Designing a minibinder for a Bacteroides polysaccharide pyruvyl transferase family protein

The target is a polysaccharide pyruvyl transferase family protein from Bacteroides.

Target sequence: MMKIGLLSLHKNANYGWVLQCYALLSILKSLGHDVTYIDKVDFVEKKKKVIIKSQIKTFLRLILGKKKVNSNINPFFLKYITPRTSEIRSIKGLDKLQHFDAVIVGSDQVWRPLYVHPIENYYLDFVKNSACKKISYAASFGTDKAEYSASEIQICGNLLKLFHAVSIRESSAIGLIRDVYRWQTVPLVHVLDPTLLLCQADYDKLIGDSDSVAFNGNLFCYLLDMTSEKGSIVRKLESDLQKKAYSIQLNTSTMPSVENWLKAFKDADFVFTDSYHGCIFSIIFRKPFIVMGNRSRGLARFTSLLEMFGLMDLMIESSQELTSTRIDRCLSIDWIEVEECIAKYQNISITFLKTALDNC

Starting binder sequence: MTVREFRELLKQLSAAEAAQVFREMKEEYAYSSEKRALLEELFMIAREMAIDPSNKDALGRKAEDVVRRAMELHRRENQ

The predicted pose of the binder on its target:
């Protein structure tokens, strides 16, 4: 039993982020550890900078038009991402953290310097006690492209040398670490996103029986953004499958609670998504699915995930690629083979955590 | 606030701070591919500035251009 600090991205309005955080907390607790979420935000403490950011956002909302958006992630965060520290906004706050036997940098794009500030905190620069184990679980660069400055490469490379165990979410991270940045560290382990460490029954508990939201279709469309091309894909799927679409778009009035988002996958007959975690929850609930990739946003996360399960042909990059053959392939997924792959990588991933957290 | 004033405010943020703002705004406008694409351009400008800050003035002018195109999109939608 260890006292573990879990560092992740700061709280945000993303279903995938909160669920991967929940899943990793749940797994670490089930392994018998005392786990605390480290509620660190980006270090922007000058009042002038807060005002400037607010002015920029207000201007952008004015020129783009405001949209009313419900925050539906926060109740789940408050209920399930526990225990947690008070909010930490400075290096001084990090220096006052309680003693941990290990600190884990969790999953999601924690190693993407444009997403976190300062990036060295996600290489655990604030952990000064040499007896404290530094671990990454399924950390992601979010891309296969080099995004680090020369100084960031030097600093983060030196910090990574001090890690007791390192695992990554995407296979492309191996090339970045070894070939592009030429960092030296312990052997890298390619592991599952934390959400795949839990089973369908665990997510069924979160859904519960009390939610009475009726979905108006069972072709579930979870889209981070809508385009006319994606609209034509929805209409073709409705026609070819003879099913009515139920669509969720991020930051719209149609955003459900986390529990109802999960229920939408559970109740779906088919899923269309452009989301990494949209793919994952289709797999968790054993739903036929198709994913639309976008090369301009990067395919590394999708490629790594889908290759693990032999599902690369479920990805399209245009409406022209949505053929009857592709739809038939989506409907004929061999879930026994997929389950065997999940079990294999779950064993690798759980073994990584057990070994890394072994006091002996 | 004018486009020029926007650019001057943006210069007062680090590249990481600017990227954080544009990432948050991208999520806020995920419902519109056109608006998200404009915000994605701003995010990519901040990314490029983080990688190579020597292009700061040119990237500032690119950011101004994105903002002008956003204003045009908004006018079209309100016709």
């Amino acid at each position: 039993m260890m006292k573990i600090g879990l560092l992740s991205l700061h709280k945000n309005a993303n279903y995938g982020w909160v669920l991967q955080c929940y899943a990793l907390l749940s797994i670490l607790k089930s392994l018998g550890h005392d786990v605390t979420y480290i509620d660190k935000v980006d270090f922007v403490e000058k009042k002038k900078k807060v005002i400037i950011k607010s002015q920029i956002k207000t201007f952008l909302r004015l020129i783009l038009g405001k949209k009313k958006v419900n925050s539906n992630i926060n109740p789940f965060f408050l209920k399930y991402i526990t225990p947690r520290t008070s909010e930490i906004r400075s290096i001084k706050g990090l220096d006052k953290l309680q003693h941990f036997d290990a600190v884990i940098v969790g999953s999601d794009q924690v190693w993407r310097p444009l997403y976190v500030h300062p990036i060295e905190n996600y290489y655990l620069d604030f952990v000064k006690n040499s007896a404290c184990k530094k671990i990454s679980y399924a950390a992601s660069f979010g891309t296969d492209k080099a995004e680090y400055s020369a100084s960031e490469i030097q600093i983060c490379g030196n910090l990574l040398k001090l890690f007791h165990a390192v695992s990554i979410r995407e296979s492309s991270a191996i090339g970045l670490i070894r070939d592009v940045y030429r960092w030296q560290t312990v052997p890298l382990v390619h592991v599952l996103d934390p959400t795949l460490l839990l089973c369908q029954a665990d997510y069924d508990k979160l859904i519960g029986d009390s939610d009475s939201v009726a979905f108006n279709g069972n072709l579930f469309c979870y889209l981070l953004d809508m385009t006319s091309e994606k609209g034509s894909i929805v209409r073709k799927l409705e026609s070819d499958l003879q099913k009515k679409a139920y669509s969720i778009q991020l930051n719209t009035s149609t955003m459900p609670s986390v529990e109802n988002w999960l229920k939408a996958f559970k109740d779906a007959d088919f899923v269309f998504t452009d989301s990494y975690h949209g793919c994952i929850f289709s797999i968790i609930f054993r739903k036929p699915f198709i994913v639309m990739g976008n090369r301009s946003r990067g395919l590394a996360r999708f490629t790594s995930l889908l290759e693990m399960f032999g599902l690369m042909d479920l990805m399209i990059e245009s409406s022209q690629e949505l053929t009857s053959t592709r739809i038939d392939r989506c409907l004929s997924i061999d879930w026994i083979e997929v389950e065997e792959c999940i079990a294999k990588y779950q064993n690798i991933s759980i073994t990584f955590l057990k070994t890394a957290l072994d006091n002996c | 606030m004018t486009v020029r004033e926007f650019r001057e405010l943006l210069k007062q943020l680090s590249a990481a701070e600017a990227a954080q703002v544009f990432r948050e705004m991208k999520e806020e406008y995920a419902y519109s591919s056109e608006k998200r694409a404009l915000l994605e351009e701003l995010f990519m400008i901040a990314r490029e500035m983080a990688i190579d800050p020597s292009n700061k003035d040119a990237l500032g002018r690119k950011a101004e251009d994105v903002v002008r195109r956003a204003m045009e999109l908004h006018r079209r939608e309100n016709q």

Every structure and change in binding described here is predicted by a computer model, and none is measured.

1. Do the binder edits Phe6Leu and Glu28Asp make the predicted association with the target less stable? No, stability is about the same, so the starting design remains the reference, the best design so far. In binder helix 1, leucine keeps phenylalanine's contacts with target Ile56 and Phe59 but loses Leu60, suggesting that a smaller hydrophobic group can suffice. In helix 2, the shorter Asp28 gives up a salt bridge to target Arg61 and meets Lys67 as the binder repositions.

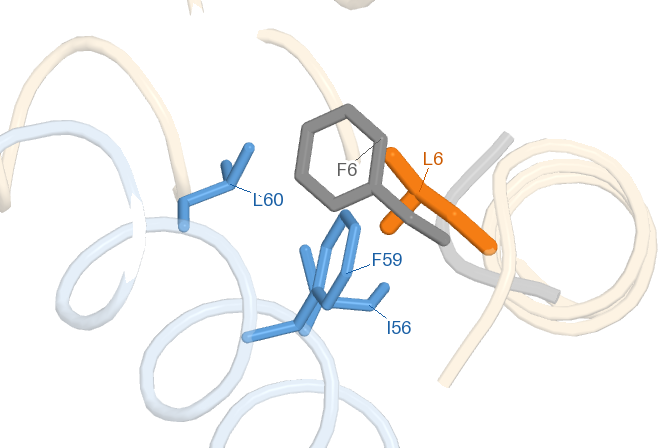
Phe6Leu beside target Ile56, Phe59 and Leu60, with the old side chain gray, the new one orange and target residues blue. Each close-up shows one of several predicted models, with close polar atoms joined by dashes; some don't hold up in repeat predictions, and the text doesn't count them.

2. Would ordering Val21Gln with Ala30His give me a better binder? No, a worse one is predicted, and the reference stays. Val21, in helix 2, rests against target Lys53 and Lys57, while the loop residue Ala30 touches target Leu250. Larger, more polar side chains may fit these spots poorly, but the model cannot place the variant reliably, so its new contacts are unknown.

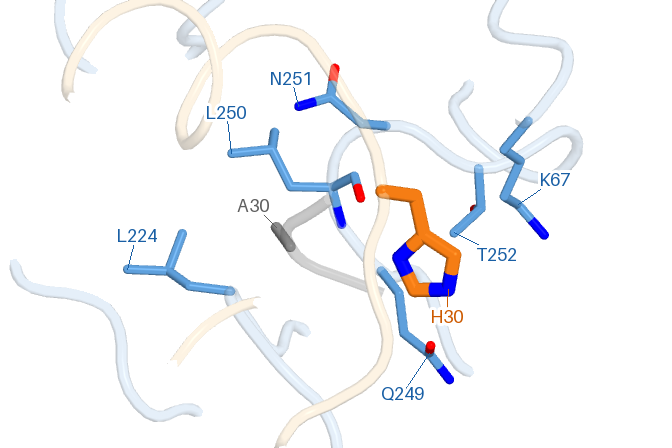
Ala30His, laid onto the earlier design's pose, near target Lys67, Leu250 and Asn251.

3. Do Leu10Phe, Gln12Met, Leu13Lys and Ser33Thr weaken the interaction? Yes, the predicted weakening is large, and the edits are dropped. In the reference, Leu10 grazes target Ile56, Gln12 hydrogen-bonds to target Lys48, and Leu13 nestles against target Ile52, Lys53 and Ile56. Ser33, in helix 3, hydrogen-bonds to the backbone of target Met226. Putting lysine against a hydrophobic, already positive surface could be costly, but with no dependable placement the cause remains open.

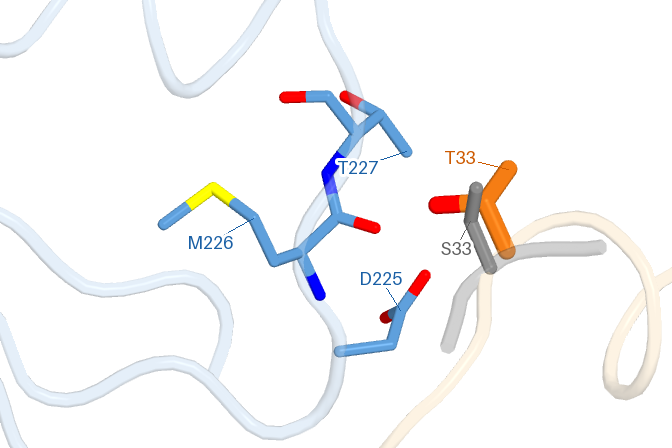
Ser33Thr, laid onto the earlier design's pose, beside target Asp225, Met226 and Thr227.

4. Please excuse the basic question, but what do Leu10Met and Glu17Thr do to affinity? They leave predicted affinity about where it is, and neither is kept. Methionine only brushes target Ile56, as leucine does. Thr17, in helix 2, stays against target Lys53 but lacks glutamate's salt bridge to Lys49, so that charge pair appears dispensable.

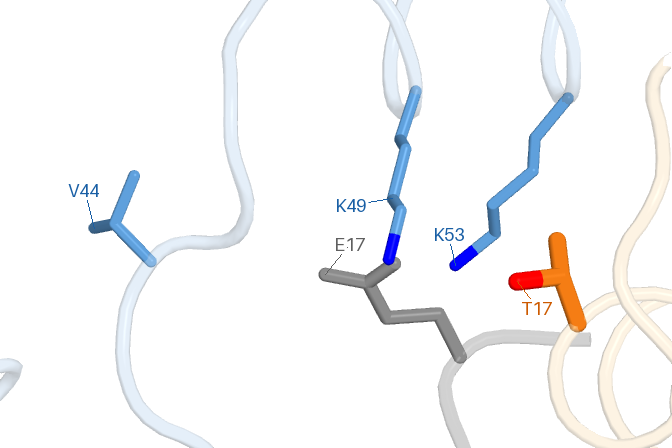
Glu17Thr near target Val44, Lys49 and Lys53.

5. Will the target be bound less tightly after Tyr29Asp, Ile45Glu, Ile51Glu and His74Arg? No, about equally tightly in the prediction, so the reference stands. Loop residue 29 loses its hold on target Leu64 and Gly65 and only skims Lys67. In helix 4, residue 74 trades contact with target Ile63 and Leu64 for a hydrogen bond to the Leu62 backbone. Positions 45 and 51 have no lasting target contact either way. The binder shifts, and new contacts from its Ala30 and Tyr31 may offset the losses.

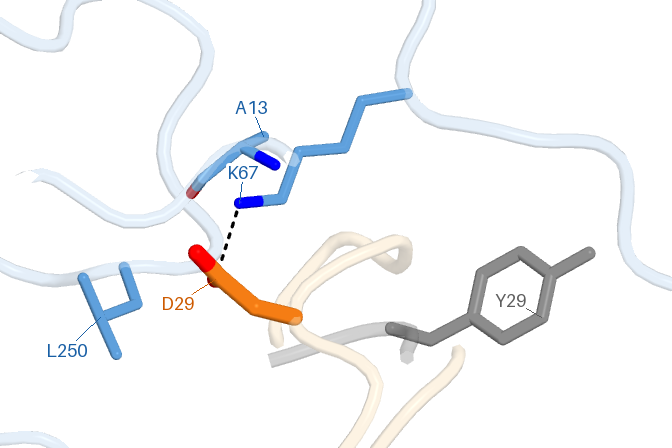
Tyr29Asp, with the old binder laid onto the new pose, near target Ala13, Lys67 and Leu250.

6. Do Ser32Val and Ser33Arg make the association less stable? No, computed stability is about the same, and both are set aside. Loop residue 32, previously without a steady partner, now leans on target Lys67. Arg33 exchanges serine's contacts with target Met226 and Thr227 for one with Asn251, apparently an even trade.

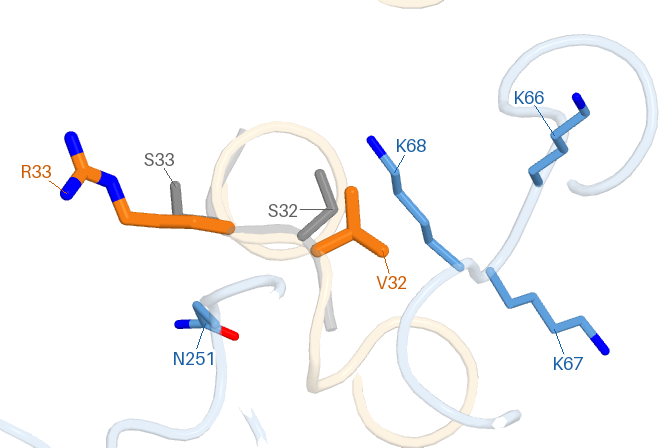
Ser33Arg and Ser32Val, with the old binder laid onto the new pose, near target Lys66, Lys67, Lys68 and Asn251.

7. Would ordering Glu27Lys with Tyr29Arg give me a better binder? No, the model expects a worse one, so the reference holds. Glu27, in helix 2, lightly touches target Ala13, and Tyr29 lies against target Leu64 and Gly65. Added positive charge near the target's Lys66 to Lys68 loop may be unwelcome, since aspartate at 29 is tolerated in variant 5. The placement is too uncertain to confirm this.

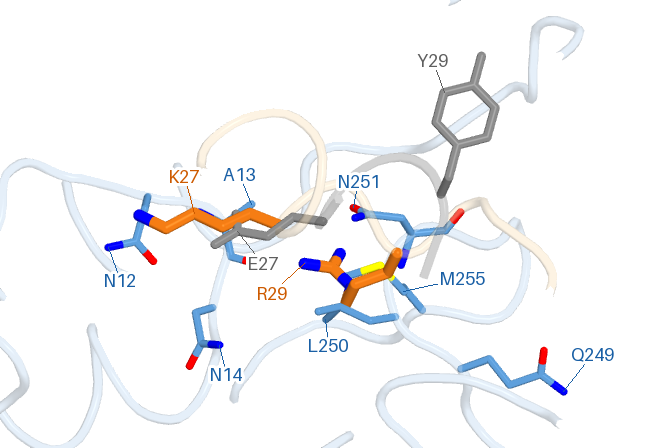
Tyr29Arg and Glu27Lys, laid onto the earlier design's pose, near target Asn12, Ala13, Leu250 and Asn251.

8. Do Ser33Lys and Arg47Phe weaken the interaction? No, the modelled interaction is essentially unaffected, and the reference is unchanged. The binder moves, and neither new helix 3 side chain holds a steady target contact. Arg47's salt bridge to target Glu147 disappears, but so does its closeness to the like-charged target Arg112, and the two effects may cancel.

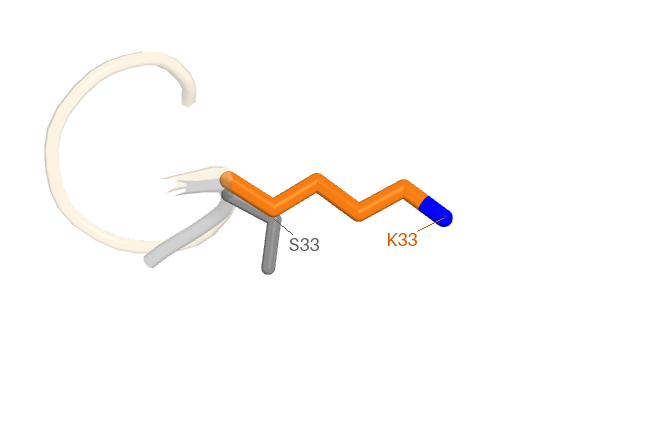
Ser33Lys, with the old binder laid onto the new pose and no target residue near enough to draw.

9. What do Glu17Arg, Met25Ser, Arg47Tyr and Ile51Trp do to affinity? They leave the predicted affinity roughly alone and are not adopted. Arg17 loses the bridge to target Lys49 and sits by Val44 and the like-charged Lys53. Ser25, in helix 2, hardly reaches target Lys57 and Leu60, which methionine covers. Tyr47 just brushes target Pro113, while Trp51 finds Ser149. As the binder resettles, new bridges from its Glu24 and Glu28 to target Lys53 and Lys57 may compensate.

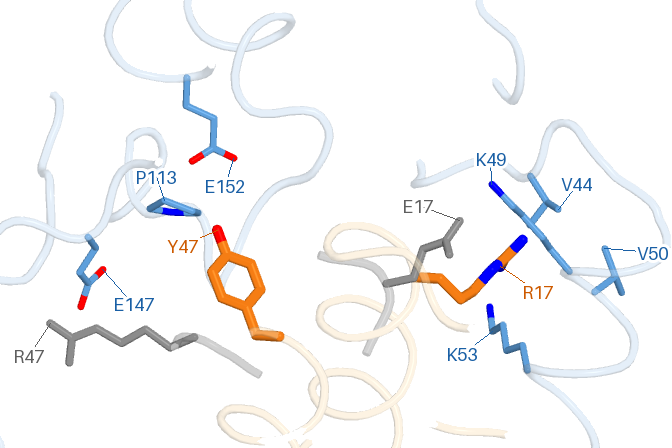
Glu17Arg and Arg47Tyr near target Val44, Lys49, Lys53, Pro113 and Glu147.

10. Will the target be bound less tightly after Ala16Gly and Ser33Asp? No, it is predicted to be bound far more tightly, and this variant becomes the reference. In helix 2, Ala16 only grazes target His117, whereas Gly16 hydrogen-bonds to it through the backbone, perhaps because losing the methyl allows a closer approach. Asp33 rests against target Met226 and hydrogen-bonds to Gln249. Binder Glu28 also moves its salt bridge from target Arg61 to Lys68. Either edit, or both, could account for the gain.

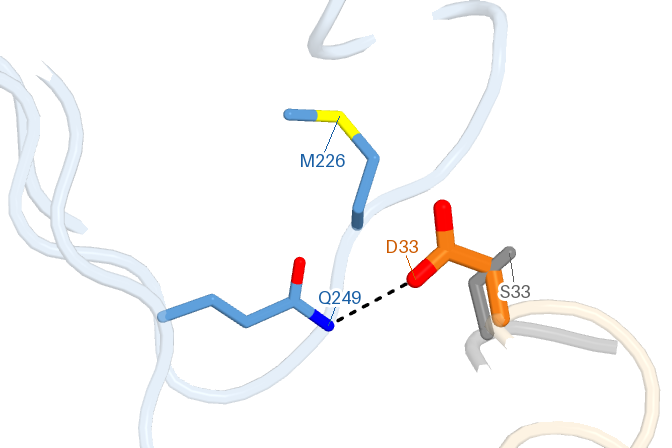
Ser33Asp, with the old binder laid onto the new pose, beside target Met226 and Gln249.

11. Do Gln12Phe, Gln20His, Glu40Trp and Leu42Asp make the association less stable? Yes, far less stable by prediction, and all are discarded. In the reference, Gln12 hydrogen-bonds to target Lys48 and Lys49, and Gln20 touches target His117. In helix 3, Glu40 pairs with target Arg297 and Leu42 meets target Leu60. Removing a salt bridge and pressing a charge against leucine are plausible costs, though no trustworthy complex emerges to show them.

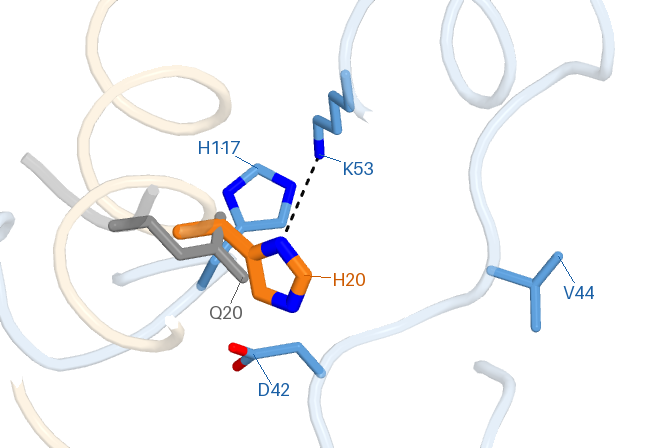
Gln20His near target Asp42, Val44, Lys53 and His117.

12. Would ordering Met25Tyr with His74Asn give me a better binder? No, a worse one is expected, so the reference stays. Tyr25 keeps methionine's contacts with target Leu60 and Arg61, leaves Lys57, reaches Leu64 and hydrogen-bonds to the Gly65 backbone. Asn74 stays on target Ile63 and adds a bond to the Leu62 backbone. These local contacts do not explain the decline, although binder Phe6, Gln12 and Leu13 each lose some grip on the target helix.

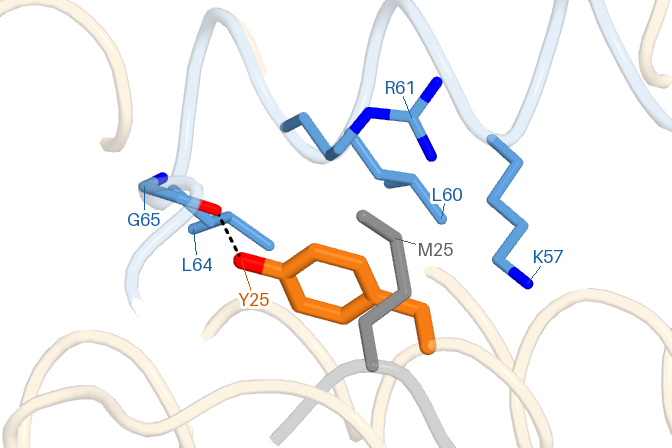
Met25Tyr beside target Lys57, Leu60, Arg61, Leu64 and Gly65.

13. Do Asp33Ser and Phe43Gly weaken the interaction? Yes, greatly, according to the model, and the pair is not kept. The binder shifts, and Ser33 hydrogen-bonds to target Asp225 in place of aspartate's contacts with Met226 and Gln249. In helix 3, Phe43 lies against target Leu114 and Tyr115, whereas glycine scarcely reaches Leu114. Undoing Ser33Asp and removing the ring are both candidate causes.

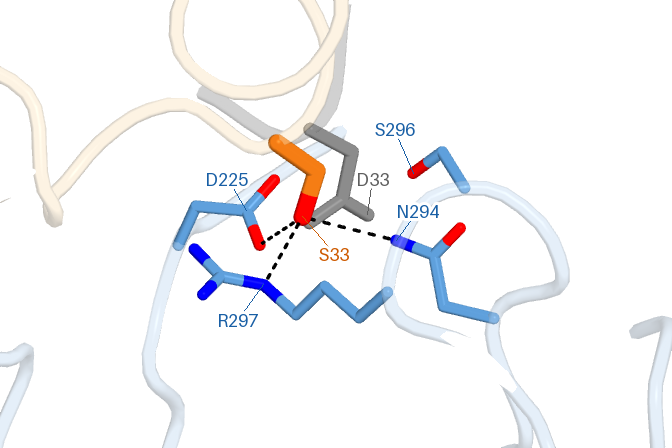
Asp33Ser, with the old binder laid onto the new pose, near target Asp225, Asn294, Ser296 and Arg297.

14. What do Met25Tyr, Tyr31Leu, Arg36Phe and Glu64Asp do to affinity? They raise predicted affinity, giving a new reference. Tyr25 lies along target Leu60, Arg61 and Leu64 and hydrogen-bonds to the backbones of Leu60 and Gly65. Loop residue 31 loses its bond to target Gly65 and keeps only light contacts. In helix 3, residue 36 swaps a salt bridge to target Asp225 for a ring against Arg297, a favorable kind of pairing. Binder residue 64 has no steady partner either way. Since Met25Tyr also appears in the weaker variant 12, its companions and the shifted pose probably matter.

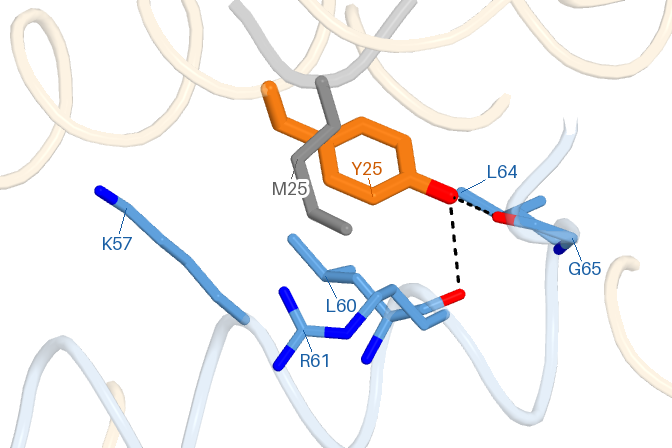
Met25Tyr with target Lys57, Leu60, Arg61, Leu64 and Gly65.

15. Will the target be bound less tightly after Leu39Asn and Arg47Met? Yes, far less tightly in the prediction, so the reference remains. Leu39, in helix 3, spans target Leu60 and Leu64, but polar asparagine keeps only Leu64. Met47 settles on target Leu114, giving up Pro113 and a salt bridge to Glu152, and the binder moves. Variants 8 and 9 tolerate losing Arg47, which casts suspicion on Leu39Asn, although they come from an earlier reference.

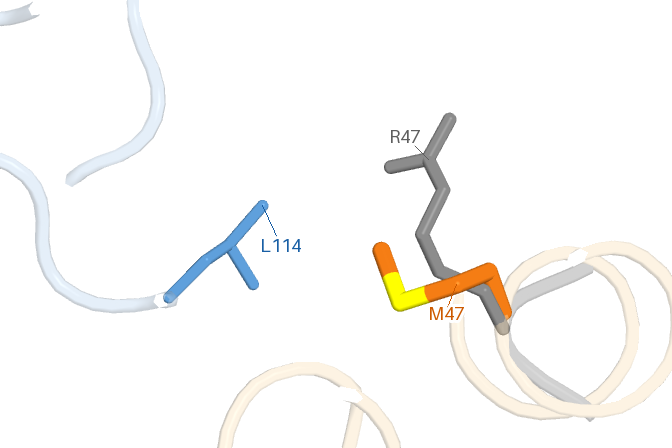
Arg47Met, with the old binder laid onto the new pose, beside target Leu114.

16. Do Glu27Asp and Phe43Gly make the association less stable? No, the computed association becomes more stable, and this variant is now the reference. Asp27 loses glutamate's hydrogen bond to the target Ala13 backbone and only skims Asn12 and Val69. Gly43 gives up target Leu60 and most contact with Leu114. These losses do not explain a gain, but the freed space may help neighbors settle: binder Phe22 returns to target Leu60, and Val21 reaches Ile56. Phe43Gly is thus tolerated here, hinting that the loss in variant 13 owes more to Asp33Ser or to the different background.

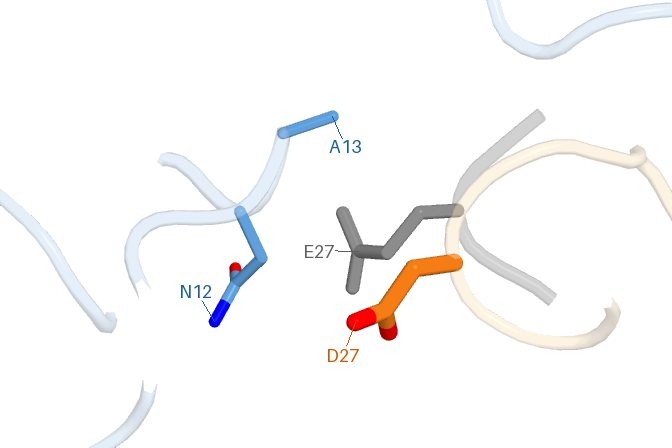
Glu27Asp near target Asn12 and Ala13.

17. Would ordering Glu24Lys with Glu40Leu give me a better binder? No, a far worse one is predicted, and the reference is retained. In helix 2, Glu24 bridges to target Lys57 while lying near Asp42; lysine reverses this, pairing with Asp42 but facing the like charge of Lys57. Leu40 keeps target Leu114 but loses glutamate's salt bridge to Arg112 and hydrogen bond to Tyr115. Together, the edits suggest that this face of the target prefers acidic partners.

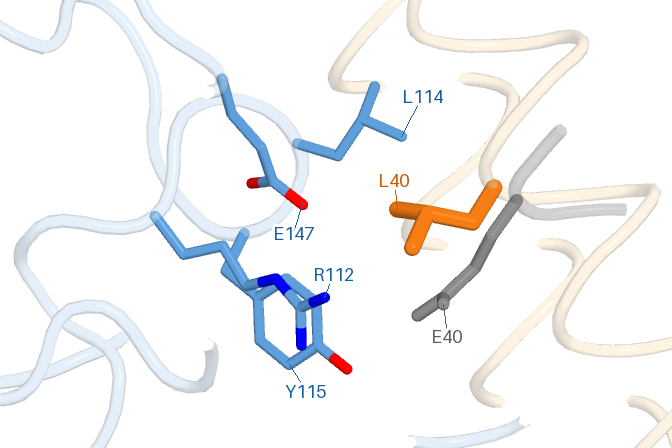
Glu40Leu near target Arg112, Leu114, Tyr115 and Glu147.

The best design overall is variant 16, which carries Ala16Gly, Met25Tyr, Glu27Asp, Tyr31Leu, Ser33Asp, Arg36Phe, Phe43Gly and Glu64Asp. It is predicted to bind far better than the starting design, and its interface is modelled with confidence.

Final binder sequence: MTVREFRELLKQLSAGEAAQVFREYKDEYALSDEKFALLEELGMIAREMAIDPSNKDALGRKADDVVRRAMELHRRENQ

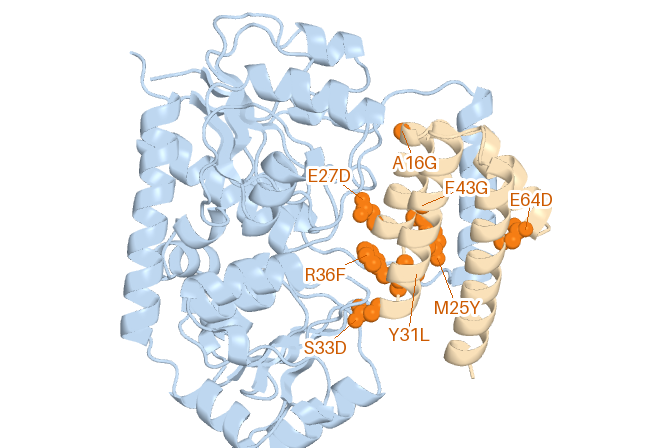
The whole final complex, with the target pale blue, the binder pale orange and the side chains that differ from the start as orange spheres.

The predictions favor a hydrophobic grip on the target helix bearing Ile52, Ile56, Phe59, Leu60, Ile63 and Leu64. Binder Phe6, Leu9, Leu13, Val21, Phe22, Leu39, Val67 and Met71 supply it, and Tyr25 adds both a ring and hydrogen bonds to the target backbone.

Around that grip, they favor acidic side chains facing the target's positive ones: binder Glu24 with Lys57, Glu28 with Lys68, and Glu40 with Arg112. Binder Asp33 bridges to target Lys230 and Arg297 despite lying near Asp225 and Asp274, and binder Phe36 also meets Arg297. Glycine at binder position 16 accompanies the largest gain, while glycine at 43 helps, if at all, only in the right context.

The predictions disfavor variants that put polar or charged groups at binder positions 13, 21, 39 or 42, add positive charge at 24, 27 or 29, or remove the acid from Asp33 or Glu40. Position 17 is more forgiving. Because every variant combines edits, these preferences are inferences about each position.